# Interface mutations in a minibinder against an Lrp/AsnC family regulator

The target is an Lrp/AsnC family transcriptional regulator from Rhodobacterales.

Target sequence: MPHTLDRIDAAILRVLQKDASLSQRDVAERVGLSQNACWRRIVRLKEAGIITGQTLRLDHDKIGLGLTVFVMLRTRDHSPEWLKTFRTTVLGIENIIDVFRIAGDYDYMLKIVAENMNDFDHIYQRLIAGAALETVTSCIAMEAIADRRDLPV

Starting minibinder sequence: GPVIYKLKISLEVNGGIEEVIQQDIKEFPSRSELLTFILGLFEKMKASIEKPEDYDFSLVMEERGNKEDVVIKAINKEDPSISIIITLHAKRIN

Structure prediction before any mutation:
């Protein structure tokens, strides 16, 4: 059975998703728990695999990756050999930051970050050289209205 | 190396009749320069709009084989019948 979040666990996760650098004391205070009770709950959430880790959020523009492109792919080749080559290709390109296999008119959806269109074209050429693709549709992101919002708990 | 495309560019304003505004064979030093040309079309369209904040813009490029199909749109947020659509079809011939 998957772990079921109670209301207190959800409150802890809401606090930590906004700032995981908070001390155990600060987290406990915000959710109305003793430090030991809060810590035990966090340990259980980690052991259950609900908390998978923590990392930094970066501003794309300030690090020079101001262009985001959503790329949808279709392939005629559904063999295991093609899939192995495709996985190797996309996982070897650091600018491809999300990869999903999807249902519908396309087989995969990628999120690509780049400095500009010229940089995107270089990334794109590496992608299409690495795996045989039938159709590649690139949708330029005009505005990031919301990017990487907290998960609702 | 250089790339040669057969280009067809069309314009549609406010749901009107699509009009071909360019059809020729054009050489670029590389595909990157075709993309720069496409961005130039987008920026010219955006510059022609008095209040760009009132529009939703999109730029979609589709490559299949030796063909590149591009759709550039500006759609008024309050009245979608107010629109500019530029379509580019490029077929690589080398």
């Amino acid at each position: 059975m998957p772990h079921t979040l109670d209301r207190i666990d959800a409150a802890i996760l809401r606090v930590l998703q906004k700032d995981a650098s908070l001390s155990q004391r600060d987290v406990a205070e915000r959710v109305g728990l003793s430090q030991n009770a809060c810590w035990r709950r966090i340990v259980r959430l980690k052991e259950a695999g609900i908390i998978t880790g923590q990392t930094l959020r970066l501003d794309h523009d300030k690090i020079g990756l101001g262009l985001t492109v959503f790329v949808m792919l279709r392939t005629r080749d559904h063999s295991p050999e093609w899939l192995k080559t495709f996985r190797t290709t996309v996982l070897g390109i650091e600018n491809i930051i999300d990869v999903f296999r999807i249902a519908g008119d396309y087989d995969y959806m990628l999120k690509i970050v780049a400095e500009n269109m010229n940089d995107f074209d270089h990334i794109y050429q590496r992608l299409i050289a690495g795996a045989a693709l039938e159709t590649v549709t690139s949708c330029i992101a005009m505005e990031a209205i919301a990017d990487r919002r907290d998960l609702p708990v | 190396g250089p790339v040669i495309y057969k280009l067809k560019i069309s314009l549609e304003v406010n749901g009107g009749i699509e009009e071909v505004i360019q059809q020729d064979i054009k050489e670029f030093p590389s595909r990157s320069e075709l993309l720069t040309f496409i961005l130039g079309l987008f920026e010219k369209m955006k510059a022609s709009i008095e209040k760009p904040e009132d529009y939703d813009f999109s730029l979609v490029m589709e490559e299949r084989g030796n063909k590149e199909d591009v759709v550039i749109k500006a759609i008024n947020k309050e009245d979608p019948s107010i629109s500019i659509i530029i379509t580019l079809h490029a077929k690589r011939i080398n």

All structures and binding changes here come from a computational model, with nothing measured at the bench.

1. Leu35→Tyr, in the binder's first helix, is predicted to diminish binding sharply, so the starting design stays as the reference (the best design so far). Leucine rests against target Asp121, whereas with tyrosine the model cannot place the binder reliably. The large, rigid ring probably fits poorly in the leucine's space.

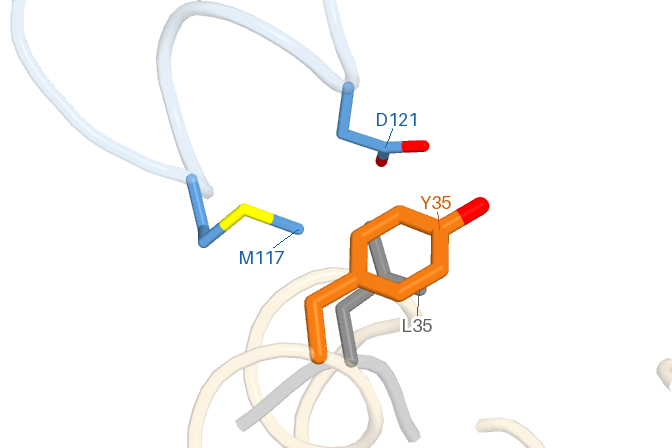
Leu35→Tyr, with the old side chain in gray, the new one in orange, and target Met117 and Asp121 in blue. Throughout, dashed lines are the polar contacts of just the one model drawn; a bond that most other predictions lack is treated as absent in the text.

2. Arg31→Ala, in the same helix, has a strongly negative predicted effect and is dropped. Arginine forms a salt bridge with target Asp121 and lies against target Tyr124. Alanine has neither the charge nor the reach for those jobs, which may be why no dependable complex emerges.

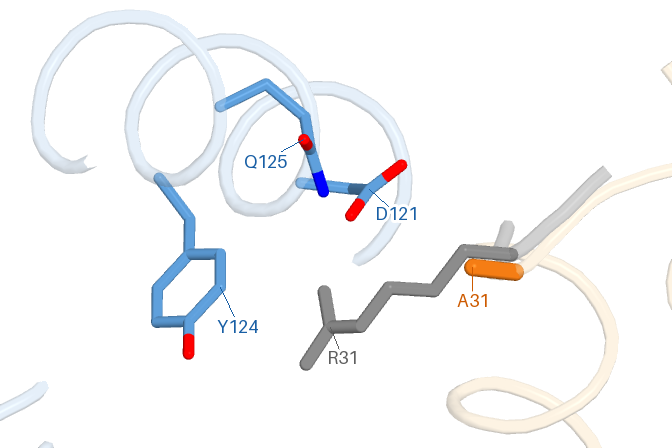
Arg31→Ala, shown with target Asp121, Tyr124 and Gln125.

3. With Met61→Arg, in the binder's third strand, the design is far less likely to bind, by the model, and the reference stands. Methionine touches target Ser138, and their backbones share a hydrogen bond. The mutant's placement is too uncertain to read contacts from, but a charge is plausibly unwelcome among the hydrophobic target side chains nearby.

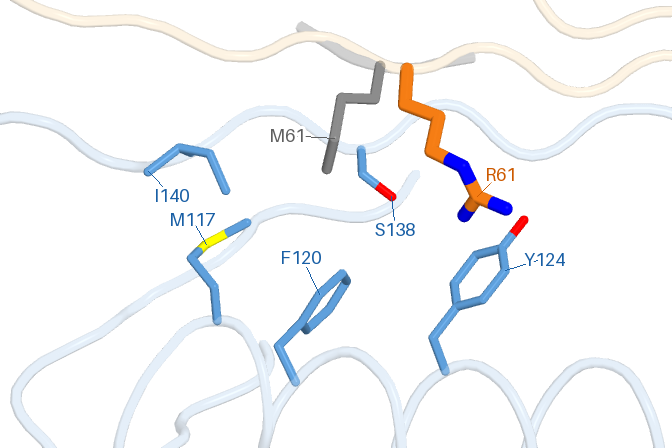
Met61→Arg, shown with target Met117, Phe120, Tyr124, Ser138 and Ile140.

4. Ser32→Gly, early in the helix, is predicted to boost binding and becomes part of the reference. Serine hydrogen-bonds to target Asn118 and Asp121, while glycine bonds to Asp121 through its backbone. Binder Arg31 now also packs against that aspartate, and binder Glu33 gains backbone and side-chain hydrogen bonds to target Asn118. Glycine usually costs helix stability, but here removing the side chain seems to let the helix settle closer.

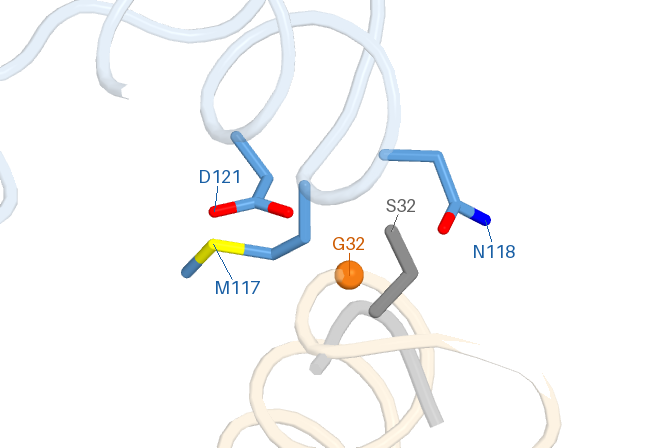
Ser32→Gly, with target Met117, Asn118 and Asp121.

5. The helix mutation Phe42→Trp is expected to hurt and is not kept. Either ring contacts target Met142, but with tryptophan present, binder Phe57 loses its own contact with that methionine. The bigger ring may crowd a patch that two phenylalanines share comfortably.

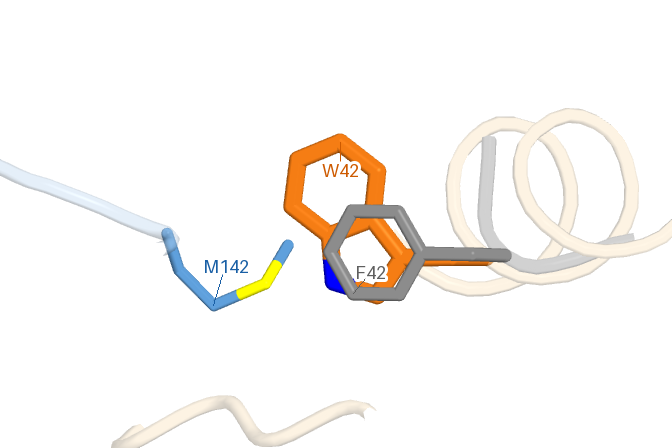
Phe42→Trp, with target Met142.

6. The Leu35→Met variant is predicted to bind worse, so leucine stays. In the current reference it touches target Met117, Phe120 and Asp121. Methionine keeps only Met117, which binder Met61 now reaches as well. A flexible, unbranched chain apparently fills this spot less well.

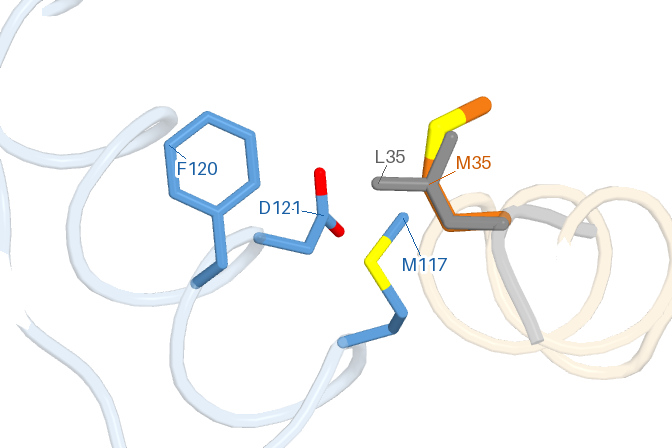
Leu35→Met, alongside target Met117, Phe120 and Asp121.

7. For Leu39→Tyr, one helical turn further along, the predicted effect is positive, and this variant is the new reference. Both side chains lie against target Met117. Binder Thr36 gains a hydrogen bond to target Asn118, binder Glu33 loses its backbone bond to the same residue, and binder Met61 trades target Ile140 for Met117. Aromatic rings pair well with methionine, though the benefit could also come from these neighboring adjustments.

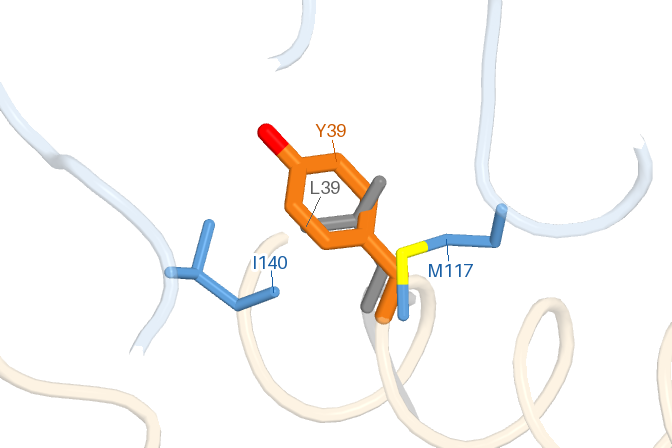
Leu39→Tyr, alongside target Met117 and Ile140.

8. Glu63→Pro, in the third strand, is expected to hurt badly and is discarded. Glutamate packs against and hydrogen-bonds to target Tyr124, while its backbone pairs with target Val136. Proline touches both but makes neither hydrogen bond, and its lack of an amide hydrogen probably disrupts the strand pairing. Binder Leu35 and Glu62 also lose touch with target Phe120 and Thr135, respectively, although binder Glu33 regains its backbone bond to target Asn118.

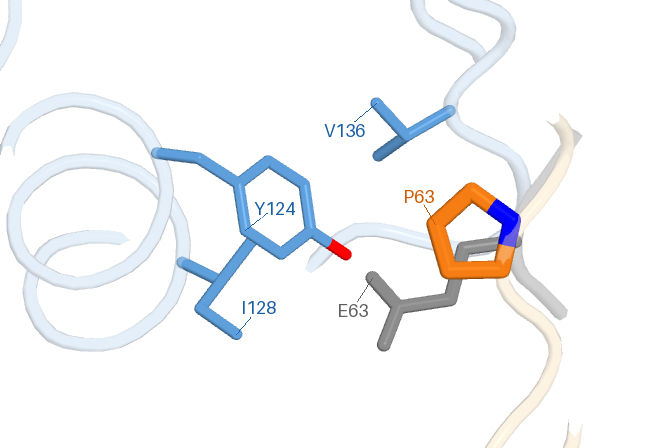
Glu63→Pro, shown with target Tyr124, Ile128 and Val136.

9. Arg31→Glu leaves the design much less likely to bind, by the model, and arginine is retained. The salt bridge to target Asp121 and the packing on target Tyr124 give way to a complex the model cannot settle on. Repulsion from the aspartate is plausible, and together with round 2 this suggests a need for a long, positive side chain.

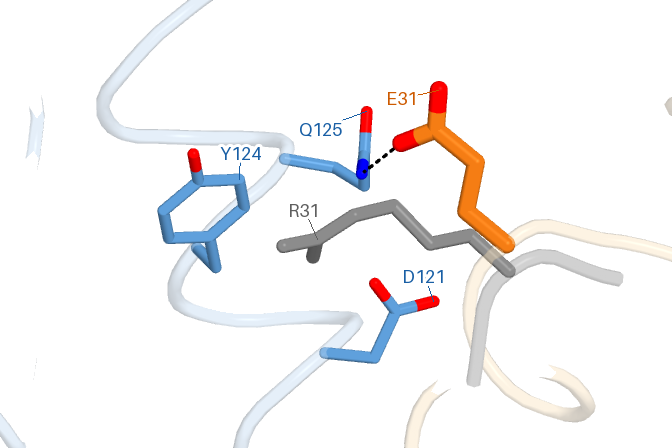
Arg31→Glu, with target Asp121, Tyr124 and Gln125.

10. Ser30→Pro, in the loop before the helix, is predicted to diminish binding and is left out. Serine only grazes target Asn118, and proline has no consistent contact. Binder Glu33 and Thr36 lose their hydrogen bonds to that asparagine and binder Leu35 leaves target Phe120, while binder Met61 regains target Ile140. Serine often caps the start of a helix, so proline may act indirectly by changing how the helix sits.

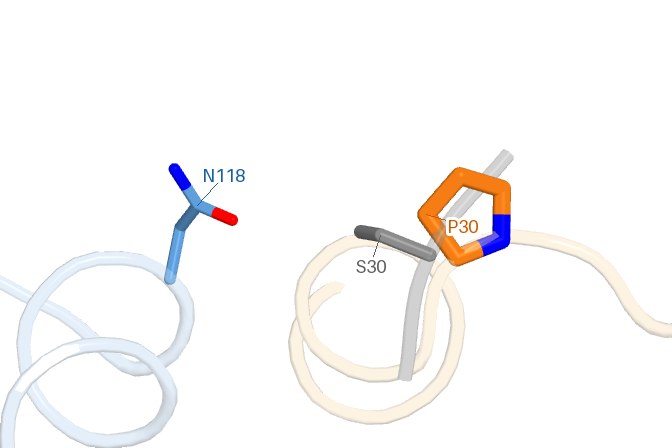
Ser30→Pro, with target Asn118.

11. With Val60→Pro in the third strand, the design is predicted to bind far worse, leaving the reference unchanged. Valine sits against target Cys139, whereas proline merely brushes it and target Ser138. The backbone hydrogen bond between binder Leu59 and target Ile140 disappears, as does the bond from binder Thr36 to target Asn118. Binder Tyr39 and Met61 pick up contacts with Ile140, but these seemingly cannot offset a distorted strand.

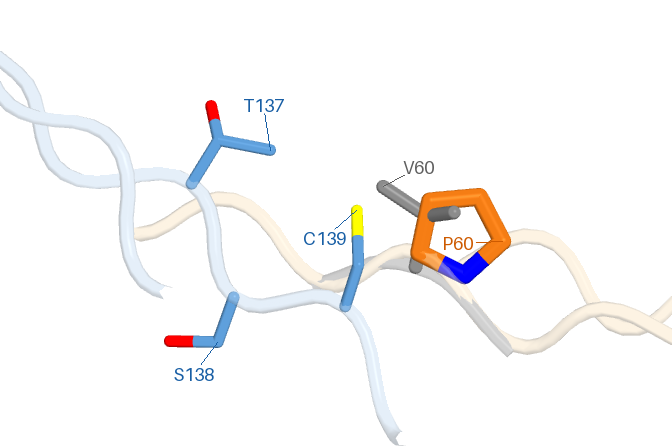
Val60→Pro, alongside target Thr137, Ser138 and Cys139.

12. Glu63→Ser is expected to help and is carried into the reference. Serine gives up the hydrogen bond to target Tyr124 but still touches that residue and keeps the backbone bond to target Val136. Binder Leu35 loses contact with target Phe120. Set beside round 8, this suggests that backbone pairing matters more than the side-chain bond, although the contacts do not explain the gain itself.

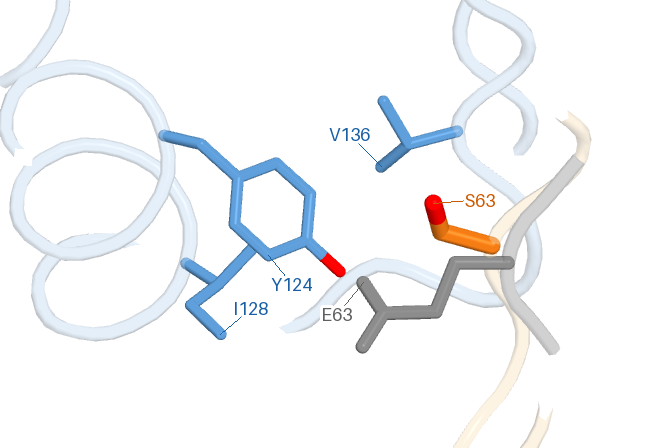
Glu63→Ser, shown with target Tyr124, Ile128 and Val136.

13. The predicted effect of Leu35→Val is strongly negative, and the mutation is dropped. Valine touches target Met117 and Asp121 as leucine does, but binder Glu33 and Thr36 lose hydrogen bonds to target Asn118, and binder Met61 comes off Met117. Being shorter and β-branched, valine suits a helix less well and may unsettle its neighbors.

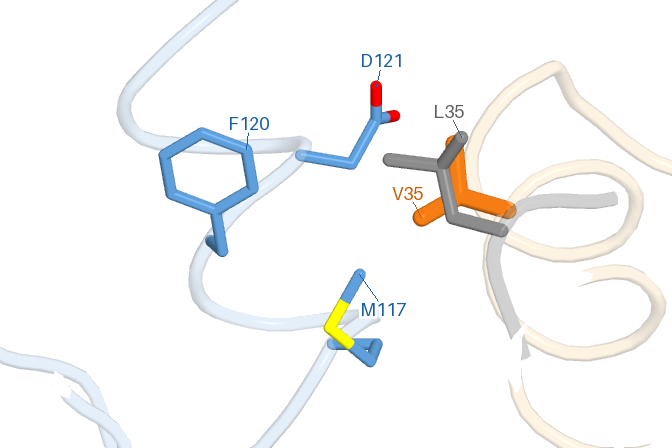
Leu35→Val, with target Met117, Phe120 and Asp121.

14. Leu35→Phe is predicted to diminish binding greatly, so the reference holds. The ring keeps leucine's contacts with target Met117 and Asp121 and adds target Phe120, so the contacts alone do not account for the drop. Taken with rounds 1, 6 and 13, it points to a site that prefers leucine's particular shape.

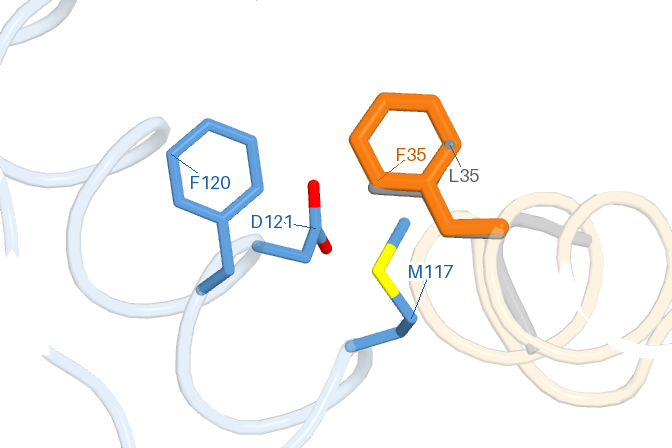
Leu35→Phe, shown with target Met117, Phe120 and Asp121.

15. Glu62→Tyr, in the third strand, leaves predicted binding essentially unchanged and is not adopted. Glutamate leans on target Thr135, and tyrosine on target Thr137 instead, apparently an even exchange.

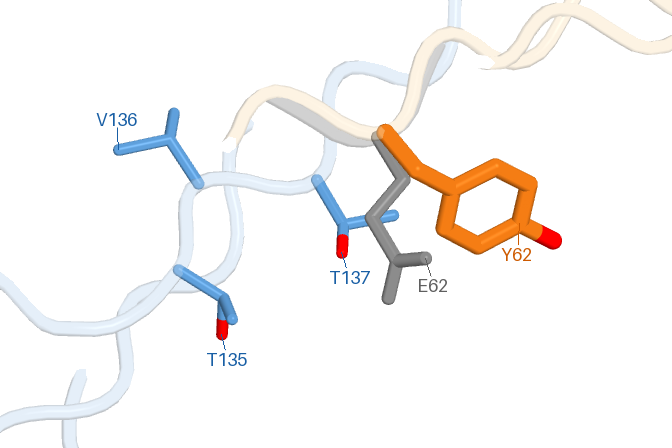
Glu62→Tyr, alongside target Thr135, Val136 and Thr137.

The best design overall carries Ser32→Gly/Leu39→Tyr/Glu63→Ser. It is predicted to bind far better than the start, and its interface is modelled with confidence.

Final sequence: GPVIYKLKISLEVNGGIEEVIQQDIKEFPSRGELLTFIYGLFEKMKASIEKPEDYDFSLVMESRGNKEDVVIKAINKEDPSISIIITLHAKRIN

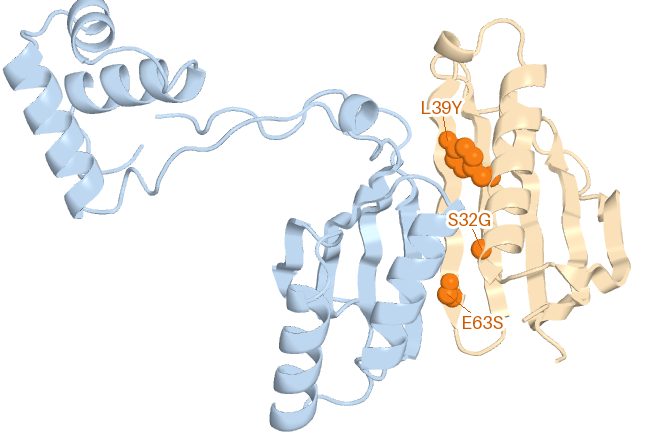
The whole final complex, with the target in pale blue, the binder in pale orange and the side chains that differ from the start as orange spheres.

For this target, the predictions favor a binder that brings both a strand and a helix. On the strand, binder Leu59, Met61 and Ser63 pair through their backbones with target Ile140, Ser138 and Val136. Valine suits binder position 60, methionine is much preferred to arginine at 61, and a small serine beats glutamate at 63, while 62 accepts glutamate or tyrosine.

On the binder's helix, they favor a positive Arg31 against target Asp121 and Tyr124, a minimal Gly32, and polar Glu33 and Thr36 to hydrogen-bond with target Asn118. The target's exposed methionines are best covered by well-fitted hydrophobic or aromatic groups: binder Leu35, Tyr39 and Met61 around Met117, and binder Phe42 and Phe57 around Met142.

The binder changes they disfavor are proline at 30, 60 or 63, removal or reversal of the charge at 31, a bulkier ring at 42, and a smaller, unbranched or aromatic replacement for Leu35.